Scientist: The target is the phosphocarrier protein NPr: MIRENIRVVNSTGLHARPAATFVKTLKKYESSVTLVNNGKETVIKGLMSVLGAGIKGKSSIEIICEGPDEQVLMDEIKGLFASGFGEKEE

The starting design is an antibody Fv: VH: QVQLVQSGAEVKKPGASVKVSCKASGYNFLRGFIHWVRQAPGQGLEWMGRIIPNNGYTKYAPRLQDRVTMTRDTSTSTVYMELSSLRSEDTAVYYCARPPTPESPEYYWGQGTTVTVSS VL: DVVMTQSPLSLPVTLGQPASISCKSSQSLRLTPFYDDLNWFQQRPGQSPRRLIYEATNRDSGVPDRFSGSGSGTDFTLKISRVEAEDVGVYYCMQDESGKLTFGQGTRLEIK

Modelled complex:
């Protein structure tokens, strides 16, 4: 199990398109992911759970990865958040 | 430039083992996966398994798991696939492949390694 | 386990004519409403595979626009609007899930 603090740099947060990109990325891995937003933990099962986590742009969250590929998955997740899911900054 | 360069062709007898190497360059070797895929003459692509270079974790195709071993050497950015108890049906071209990452969105394949198993 | 079934397995085509290859999966490949986890690969004679299409419809970098992918869910199609001599080879659909790759049987495209 690994846990890291992540900055949400895109202004829209994990809305429909970034959320779908996140889910697509997770499908390549075996590890489970939990998003922690203001102390609320959401186990990610698919697109609806990501949207339900209510993650706002310009916020900070925690991400928990657990499984045999947890570090590689975490590294890729950090890259997605750092790039703002390819969205332009405002 | 991302490159996957494989070791040269091999001729083996039934019952022997073969170990094929795949040296990666042009990206962070510790990120993502490397797959091994083989192709018998005139046949389709068969997934053999994959390795995570970061921690050495492997996942093998069930039909091969008793005979295949994948390893890596992080100091040389190289992965290895070893297939034991060779049979004539193991005659194939063996490929390593790297799926996309956010930093490198293309799928890369090694040039292939021909392994011939014959008496 | 997902099974990927291609048709036809052999596809002779006259130069300059269209070609169409089908791939059907035993399970839905929908990742999200926006994405299907279906890739198309081309393997020219004597060469390594090359990805043409990812996420069912997106052309990879450097892939000519005569190649197009369509379909969703369980039924997918690769089309070549005008076959060229360099298109000879075998075409595979492929799914990647949890680090496991599943290939279709391949469709051999030949110039007749």
């Amino acid at each position: 199990m690994i846990r890291e603090n992540i900055r949400v740099v895109n202004s829209t947060g994990l809305h429909a398109r970034p959320a779908a990109t996140f889910v697509k990325t997770l499908k390549k891995y075996e590890s489970s992911v939990t998003l922690v937003n203001n102390g609320k933990e959401t186990v990610i099962k698919g697109l609806m759970s990501v949207l339900g986590a209510g993650i706002k742009g310009k916020s900070s969250i925690e991400i928990i990865c657990e499984g045999p590929d947890e570090q590689v998955l975490m590294d890729e997740i950090k890259g997605l958040f750092a790039s703002g899911f390819g969205e332009k900054e405002e | 430039q991302v490159q996957l360069v494989q070791s040269g062709a091999e001729v083996k007898k039934p019952g022997a083992s073969v170990k094929v190497s795949c040296k990666a360059s042009g990206y962070n070797f510790l990120r993502g996966f490397i797959h091994w895929v083989r192709q018998a003459p005139g046949q389709g692509l068969e997934w053999m398994g994959r390795i995570i270079p970061n921690n050495g974790y492997t996942k093998y195709a069930p039909r091969l798991q008793d005979r295949v071993t994948m390893t890596r050497d992080t100091s040389t950015s190289t992965v290895y696939m070893e297939l034991s108890s060779l049979r004539s049906e193991d005659t194939a071209v063996y490929y390593c492949a790297r799926p996309p990452t956010p930093e490198s969105p293309e799928y890369y394949w090694g040039q292939g390694t021909t392994v011939t198993v014959s008496s | 386990d997902v099974v990927m079934t291609q048709s036809p397995l052999s596809l002779p085509v006259t130069l300059g004519q269209p070609a169409s290859i089908s791939c059907k999966s035993s399970q839905s490949l929908r990742l999200t409403p926006f994405y299907d986890d279906l890739n198309w690969f081309q393997q020219r004679p004597g060469q390594s595979p090359r990805r043409l299409i990812y996420e069912a419809t997106n052309r990879d970098s450097g892939v000519p626009d005569r190649f197009s992918g369509s379909g969703s869910g369980t039924d997918f199609t690769l089309k070549i609007s005008r076959v060229e001599a360099e298109d000879v080879g075998v075409y595979y659909c492929m799914q990647d899930e949890s680090g496991k790759l599943t290939f279709g049987q391949g469709t051999r495209l030949e110039i007749k």

How does it sit?

Colleague: Every structure and binding outcome here is computed, not measured. Binder residues carry HC or LC for heavy or light chain, numbered sequentially along each; unprefixed residues are the target's.

LC CDR1 lies against the helix bearing A20, V23 and K24, and LC E55 forms a salt bridge with K24. LC S98 and LC G99 make backbone hydrogen bonds with K27 and K28. HC R50 pairs with E30, its CDR2 neighbours cover P68, D69 and V72, and HC P102 rests on E76.

Scientist: Do HC R31P and HC F33L together hurt binding?

Colleague: Yes, predicted binding suffers badly. In CDR1, HC 31 trades glancing contact with V72 and D75 for a backbone hydrogen bond to K28, while HC 33 keeps K28 but loses Y29. Packing on V23, L47 and V72 disappears elsewhere. Proline may distort the loop, but either edit could be responsible.

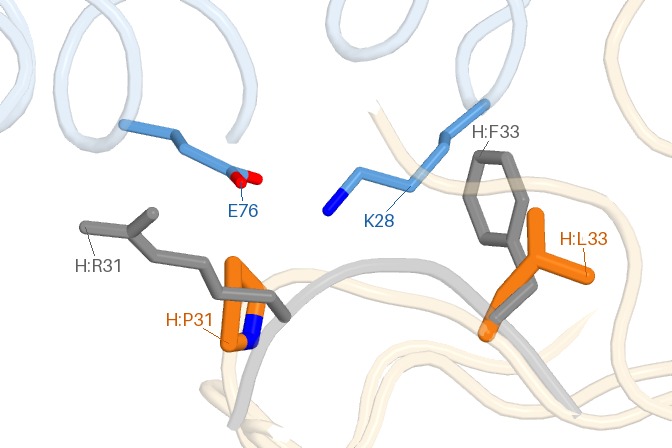
HC R31P and HC F33L near K28 and E76, with the old binder overlaid on the new pose, old side chains gray, new ones orange and target residues blue. Only one of the repeated predictions is pictured each time, with dashes for its possible hydrogen bonds; the text follows the consensus of the predictions, so the two can differ.

Scientist: With HC R50N and LC E97Q, is binding tighter or looser than the running best's?

Colleague: Much looser, by prediction. The short, neutral asparagine loses the salt bridge to E30, and LC G99 loses its bond to K28. LC 97 only grazes K27 either way, so the missing charge pair is the likelier cause.

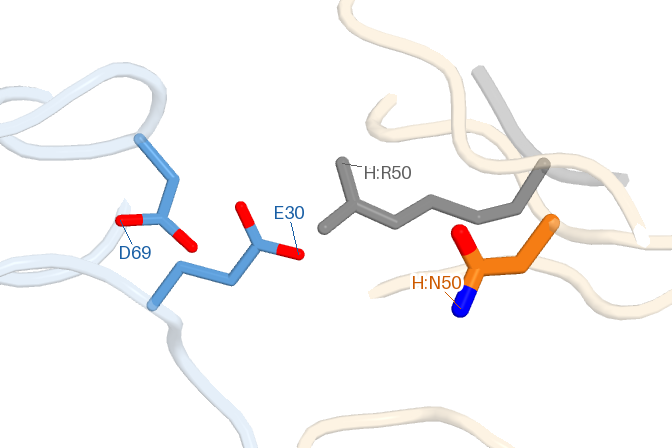
HC R50N beside E30 and D69.

Scientist: Does the HC R31Q variant lose affinity?

Colleague: No, predicted affinity is preserved. Glutamine brushes V72 and D75 as arginine does, suggesting the charge contributes little in this pose.

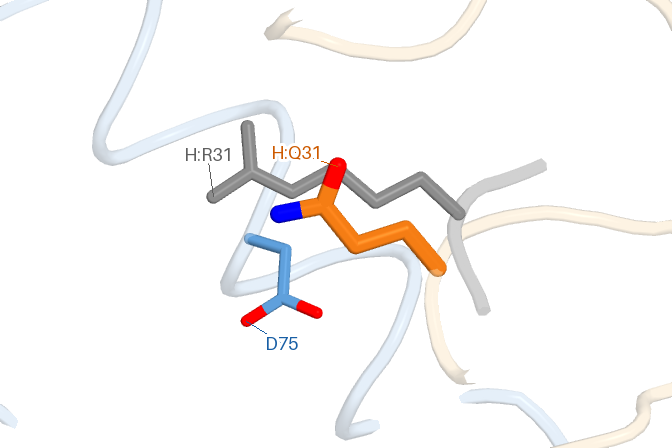
HC R31Q beside D75.

Scientist: Imagine HC R31K instead. How does affinity compare?

Colleague: It is computed to be comparable. Lysine settles against the acidic D75, but the closer contact brings no evident benefit.

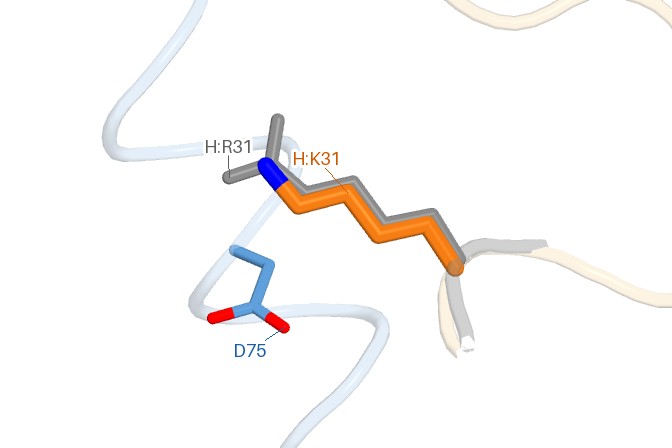
HC R31K beside D75.

Scientist: What do you expect LC E55A to do to binding?

Colleague: Probably nothing, the prediction says. Alanine removes this CDR2 salt bridge to K24 and makes no lasting contact. Perhaps the charge pair barely repays the cost of shedding water.

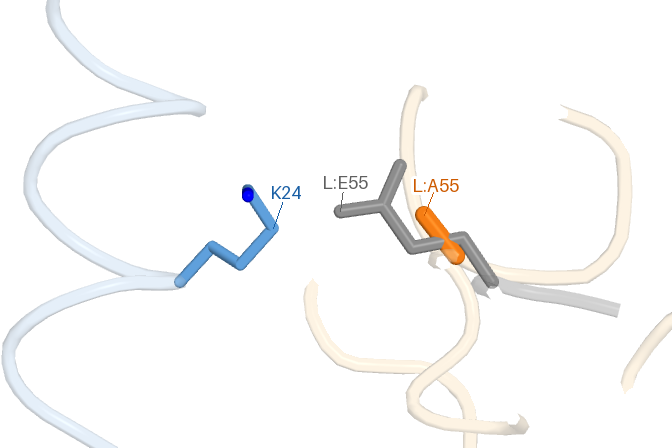
LC E55A beside K24.

Scientist: Is LC L31V expected to increase affinity?

Colleague: No change is expected. Valine keeps leucine's packing against K24 and K27 and adds V23. Either hydrophobic side chain seems to suit the lysines' hydrocarbon stems.

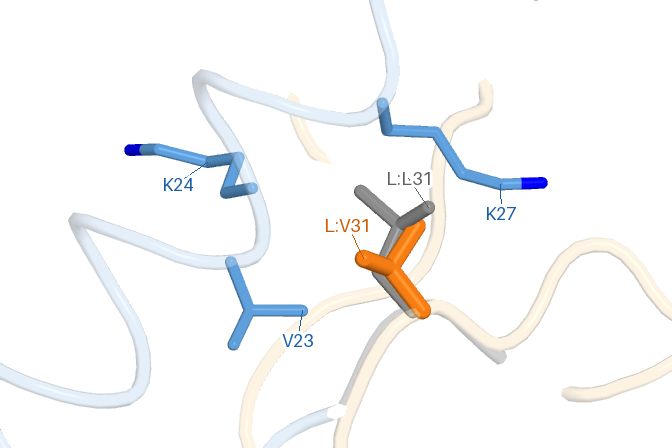
LC L31V with V23, K24 and K27.

Scientist: Do LC E55R and LC D96F hurt binding?

Colleague: Yes, modelled binding weakens. Arginine lies against K24 without the salt bridge, and phenylalanine presses on K28, which aspartate only skims. LC Y35 loses K24, although HC K59 gains a bridge to E30. Since alanine is tolerated at LC 55, repulsion from K24 or the phenylalanine is a likelier cause than the lost bridge.

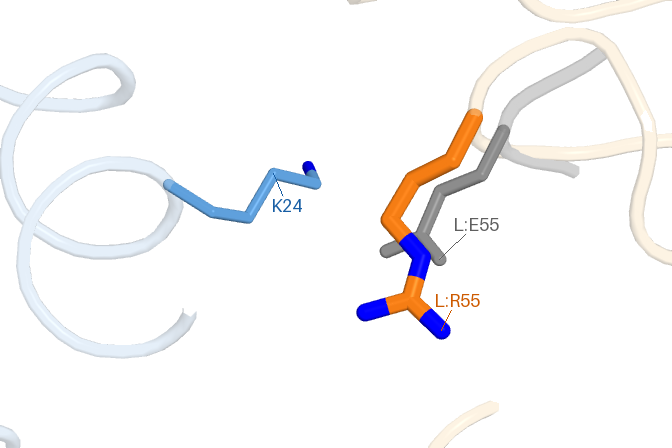
LC E55R beside K24.

Scientist: Do HC F33I and LC S98K make binding tighter or looser?

Colleague: Neither; it is predicted to be about the same. HC 33 moves from K28 and Y29 to V72, which HC I52 releases. Lysine retains the backbone bond to K27 and reaches Y29 and E30. Salt bridges also join HC R31 to D75 and HC K59 to E30, without net gain.

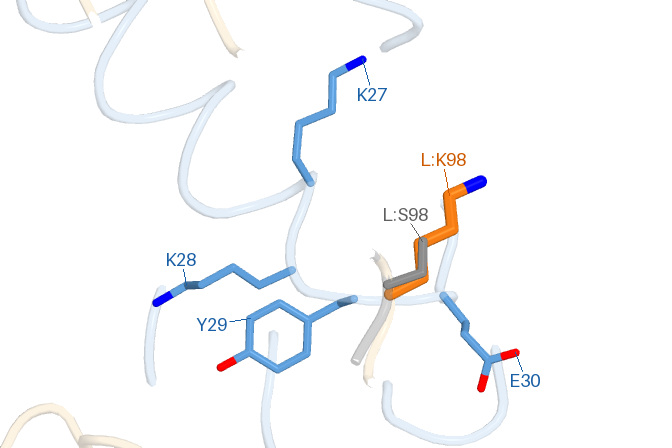
LC S98K with K27, K28, Y29 and E30.

Scientist: Does the variant with HC N55M and HC Y57R lose affinity?

Colleague: Yes, predicted affinity falls. Methionine gives up asparagine's hydrogen bond to the P68 backbone and merely grazes Q71. Arginine keeps tyrosine's packing on P68 and bonds to that backbone itself, while HC K59 pairs with E30. These gains may not replace a short, well-placed polar group, though the trial cannot separate the edits.

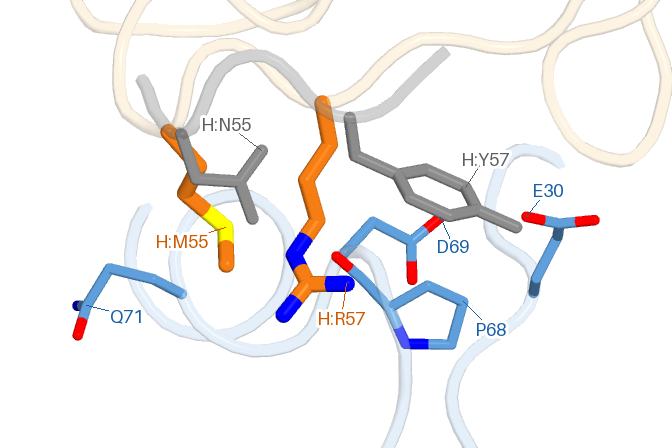
HC N55M and HC Y57R with E30, P68, D69 and Q71.

Scientist: Imagine the running best with only LC G99S. How does affinity compare?

Colleague: It is roughly unchanged in the prediction. The bond to K28 survives, presumably because it needs only backbone atoms. HC F33 picks up D69 as HC I52 leaves V72. The starting design remains the running best.

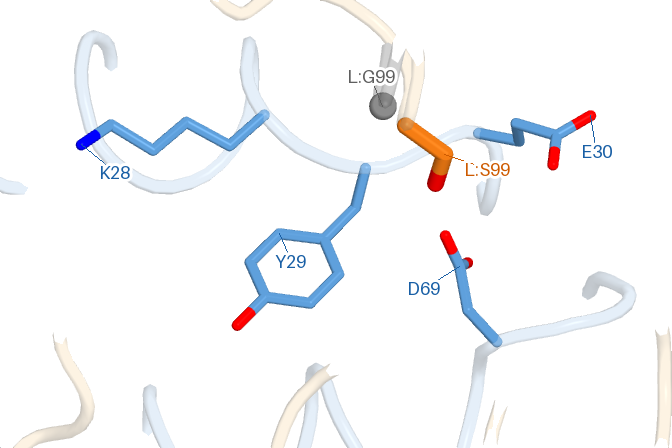
LC G99S with K28, Y29, E30 and D69.

Scientist: Are HC Y57N and LC S98P expected to increase affinity?

Colleague: Yes, an increase is expected, and both carry forward into the running best. Asparagine retains only slight contact with P68. Proline, lacking an amide hydrogen, exchanges the backbone bond to K27 for packing along K28, Y29 and E30. HC R31 bridges to D75 and HC F33 reaches D69, while HC I52 loses V72, LC F34 loses A16 and LC G99 loses its K28 bond. Proline may hold LC CDR3 in a fitting shape, but the credit belongs to the pair.

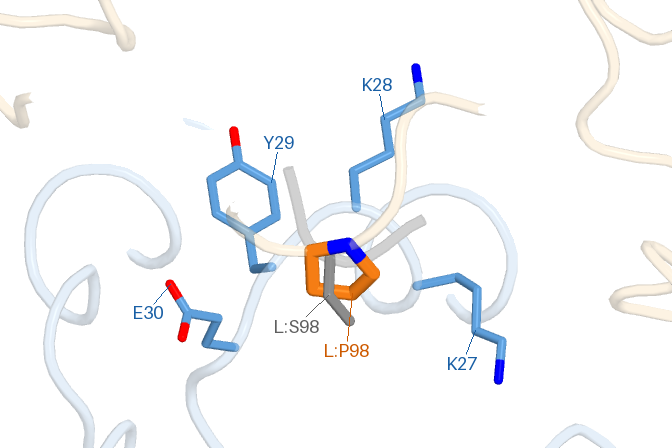
LC S98P with K27, K28, Y29 and E30.

Scientist: Does HC N57W hurt binding?

Colleague: Yes, it hurts predicted binding. Tryptophan restores packing on P68, so the contacts don't explain the loss. A bulky ring may simply suit this spot less well than a small polar group.

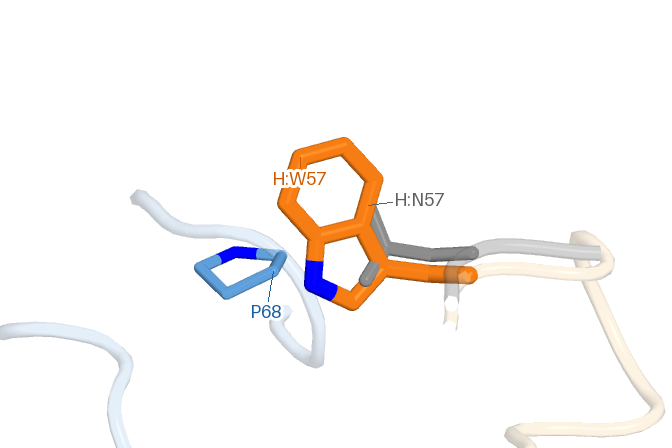
HC N57W beside P68.

Scientist: With LC T32Q and LC P98M, is binding tighter or looser?

Colleague: Looser, as modelled. LC 32 touches V23 either way. Methionine keeps Y29 and E30 and makes backbone bonds to K27 and K28; LC G99 regains its bond, while HC N54 loses Q71. The added hydrogen bonds may be worth less than proline's rigidity and K28 packing, though glutamine could also contribute.

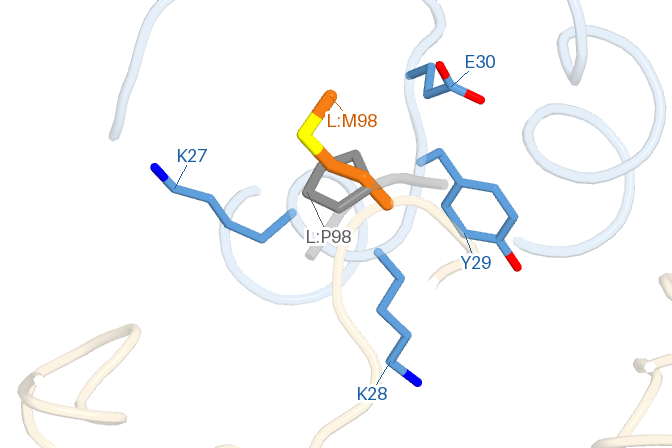
LC P98M with K27, K28, Y29 and E30.

Scientist: Does HC F33I alone cost affinity?

Colleague: No, computed affinity holds. Phenylalanine's packing on Y29, D69 and V72 dwindles to light contact with Y29 and D69, while HC I52 gains P68. The ring appears dispensable, but the edit is not kept.

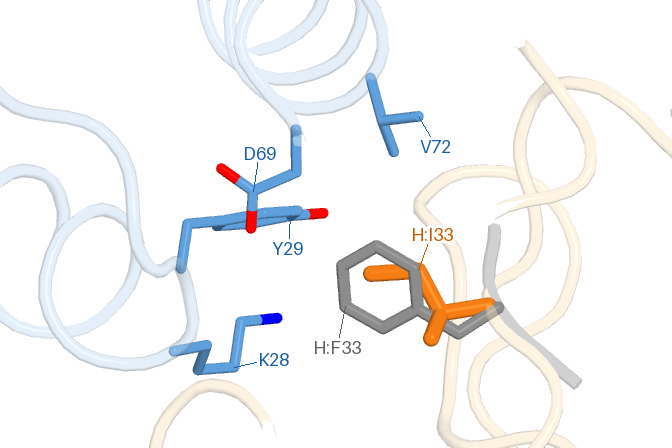
HC F33I with K28, Y29, D69 and V72.

Scientist: Imagine HC P102F as the only edit. How does affinity compare?

Colleague: Predicted affinity is higher, and this becomes the running best. Proline rests only on E76. Phenylalanine hydrogen-bonds to E76 through its backbone and extends from CDR3 onto G79, L80 and S83. Glycine's lack of a side chain plausibly leaves room for a ring on this helix. HC I52 also regains V72.

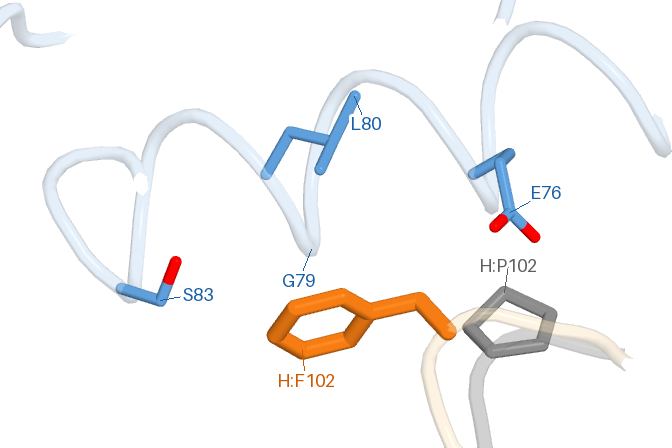
HC P102F with E76, G79, L80 and S83.

Scientist: What do you expect from HC T101R?

Colleague: Essentially no change in predicted binding, so threonine stays. Where threonine skims E76, arginine packs against it and hydrogen-bonds to Y29. HC F102 also closes on E76, but HC I52 loses V72, perhaps offsetting the gains.

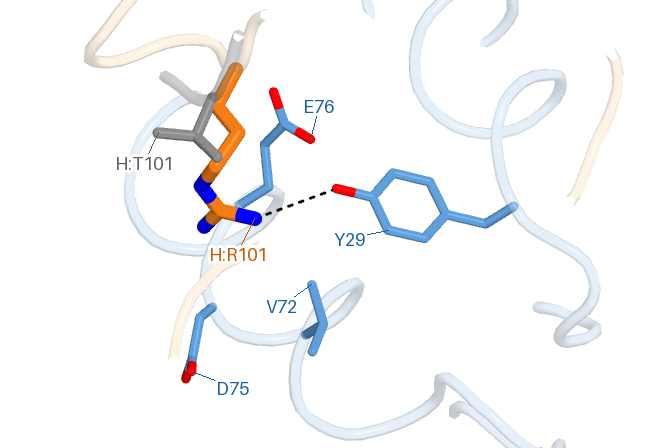
HC T101R with Y29, V72, D75 and E76.

Scientist: Which design is best overall?

Colleague: The one carrying HC Y57N, HC P102F and LC S98P. It is predicted to bind far better than the start, with a confidently modelled interface: VH: QVQLVQSGAEVKKPGASVKVSCKASGYNFLRGFIHWVRQAPGQGLEWMGRIIPNNGNTKYAPRLQDRVTMTRDTSTSTVYMELSSLRSEDTAVYYCARPPTFESPEYYWGQGTTVTVSS VL: DVVMTQSPLSLPVTLGQPASISCKSSQSLRLTPFYDDLNWFQQRPGQSPRRLIYEATNRDSGVPDRFSGSGSGTDFTLKISRVEAEDVGVYYCMQDEPGKLTFGQGTRLEIK

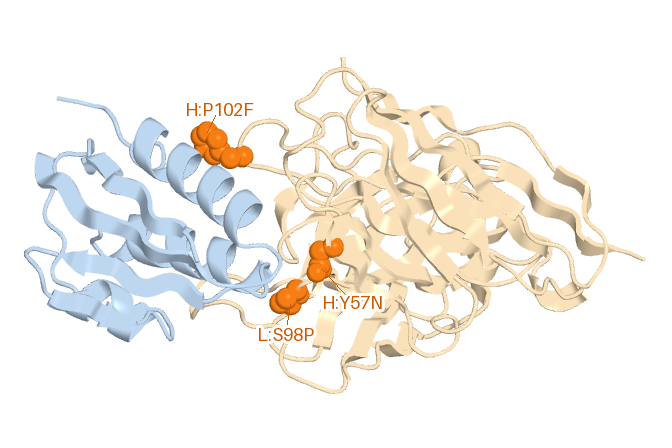
The final complex, target pale blue and binder pale orange, with HC Y57N, HC P102F and LC S98P as orange spheres.

Scientist: What does this target want from a binder?

Colleague: The predictions favor phenylalanine at HC 102 against G79, L80 and S83, and proline at LC 98 along K28 to E30, together with a small polar residue at HC 57. They support keeping positive HC R50 opposite E30 and polar HC N55 at the P68 backbone, although both inferences rest on paired edits. LC CDR1 supplies largely hydrophobic packing from A20 to K27, with leucine or valine at LC 31.

HC 31 tolerates glutamine or lysine, HC 33 isoleucine, and LC 55 alanine. The predictions disfavor tryptophan at HC 57 and, less certainly, proline at HC 31, arginine at LC 55 facing K24, and methionine replacing LC P98. Extra hydrogen bonds or salt bridges alone do not reliably improve predicted binding.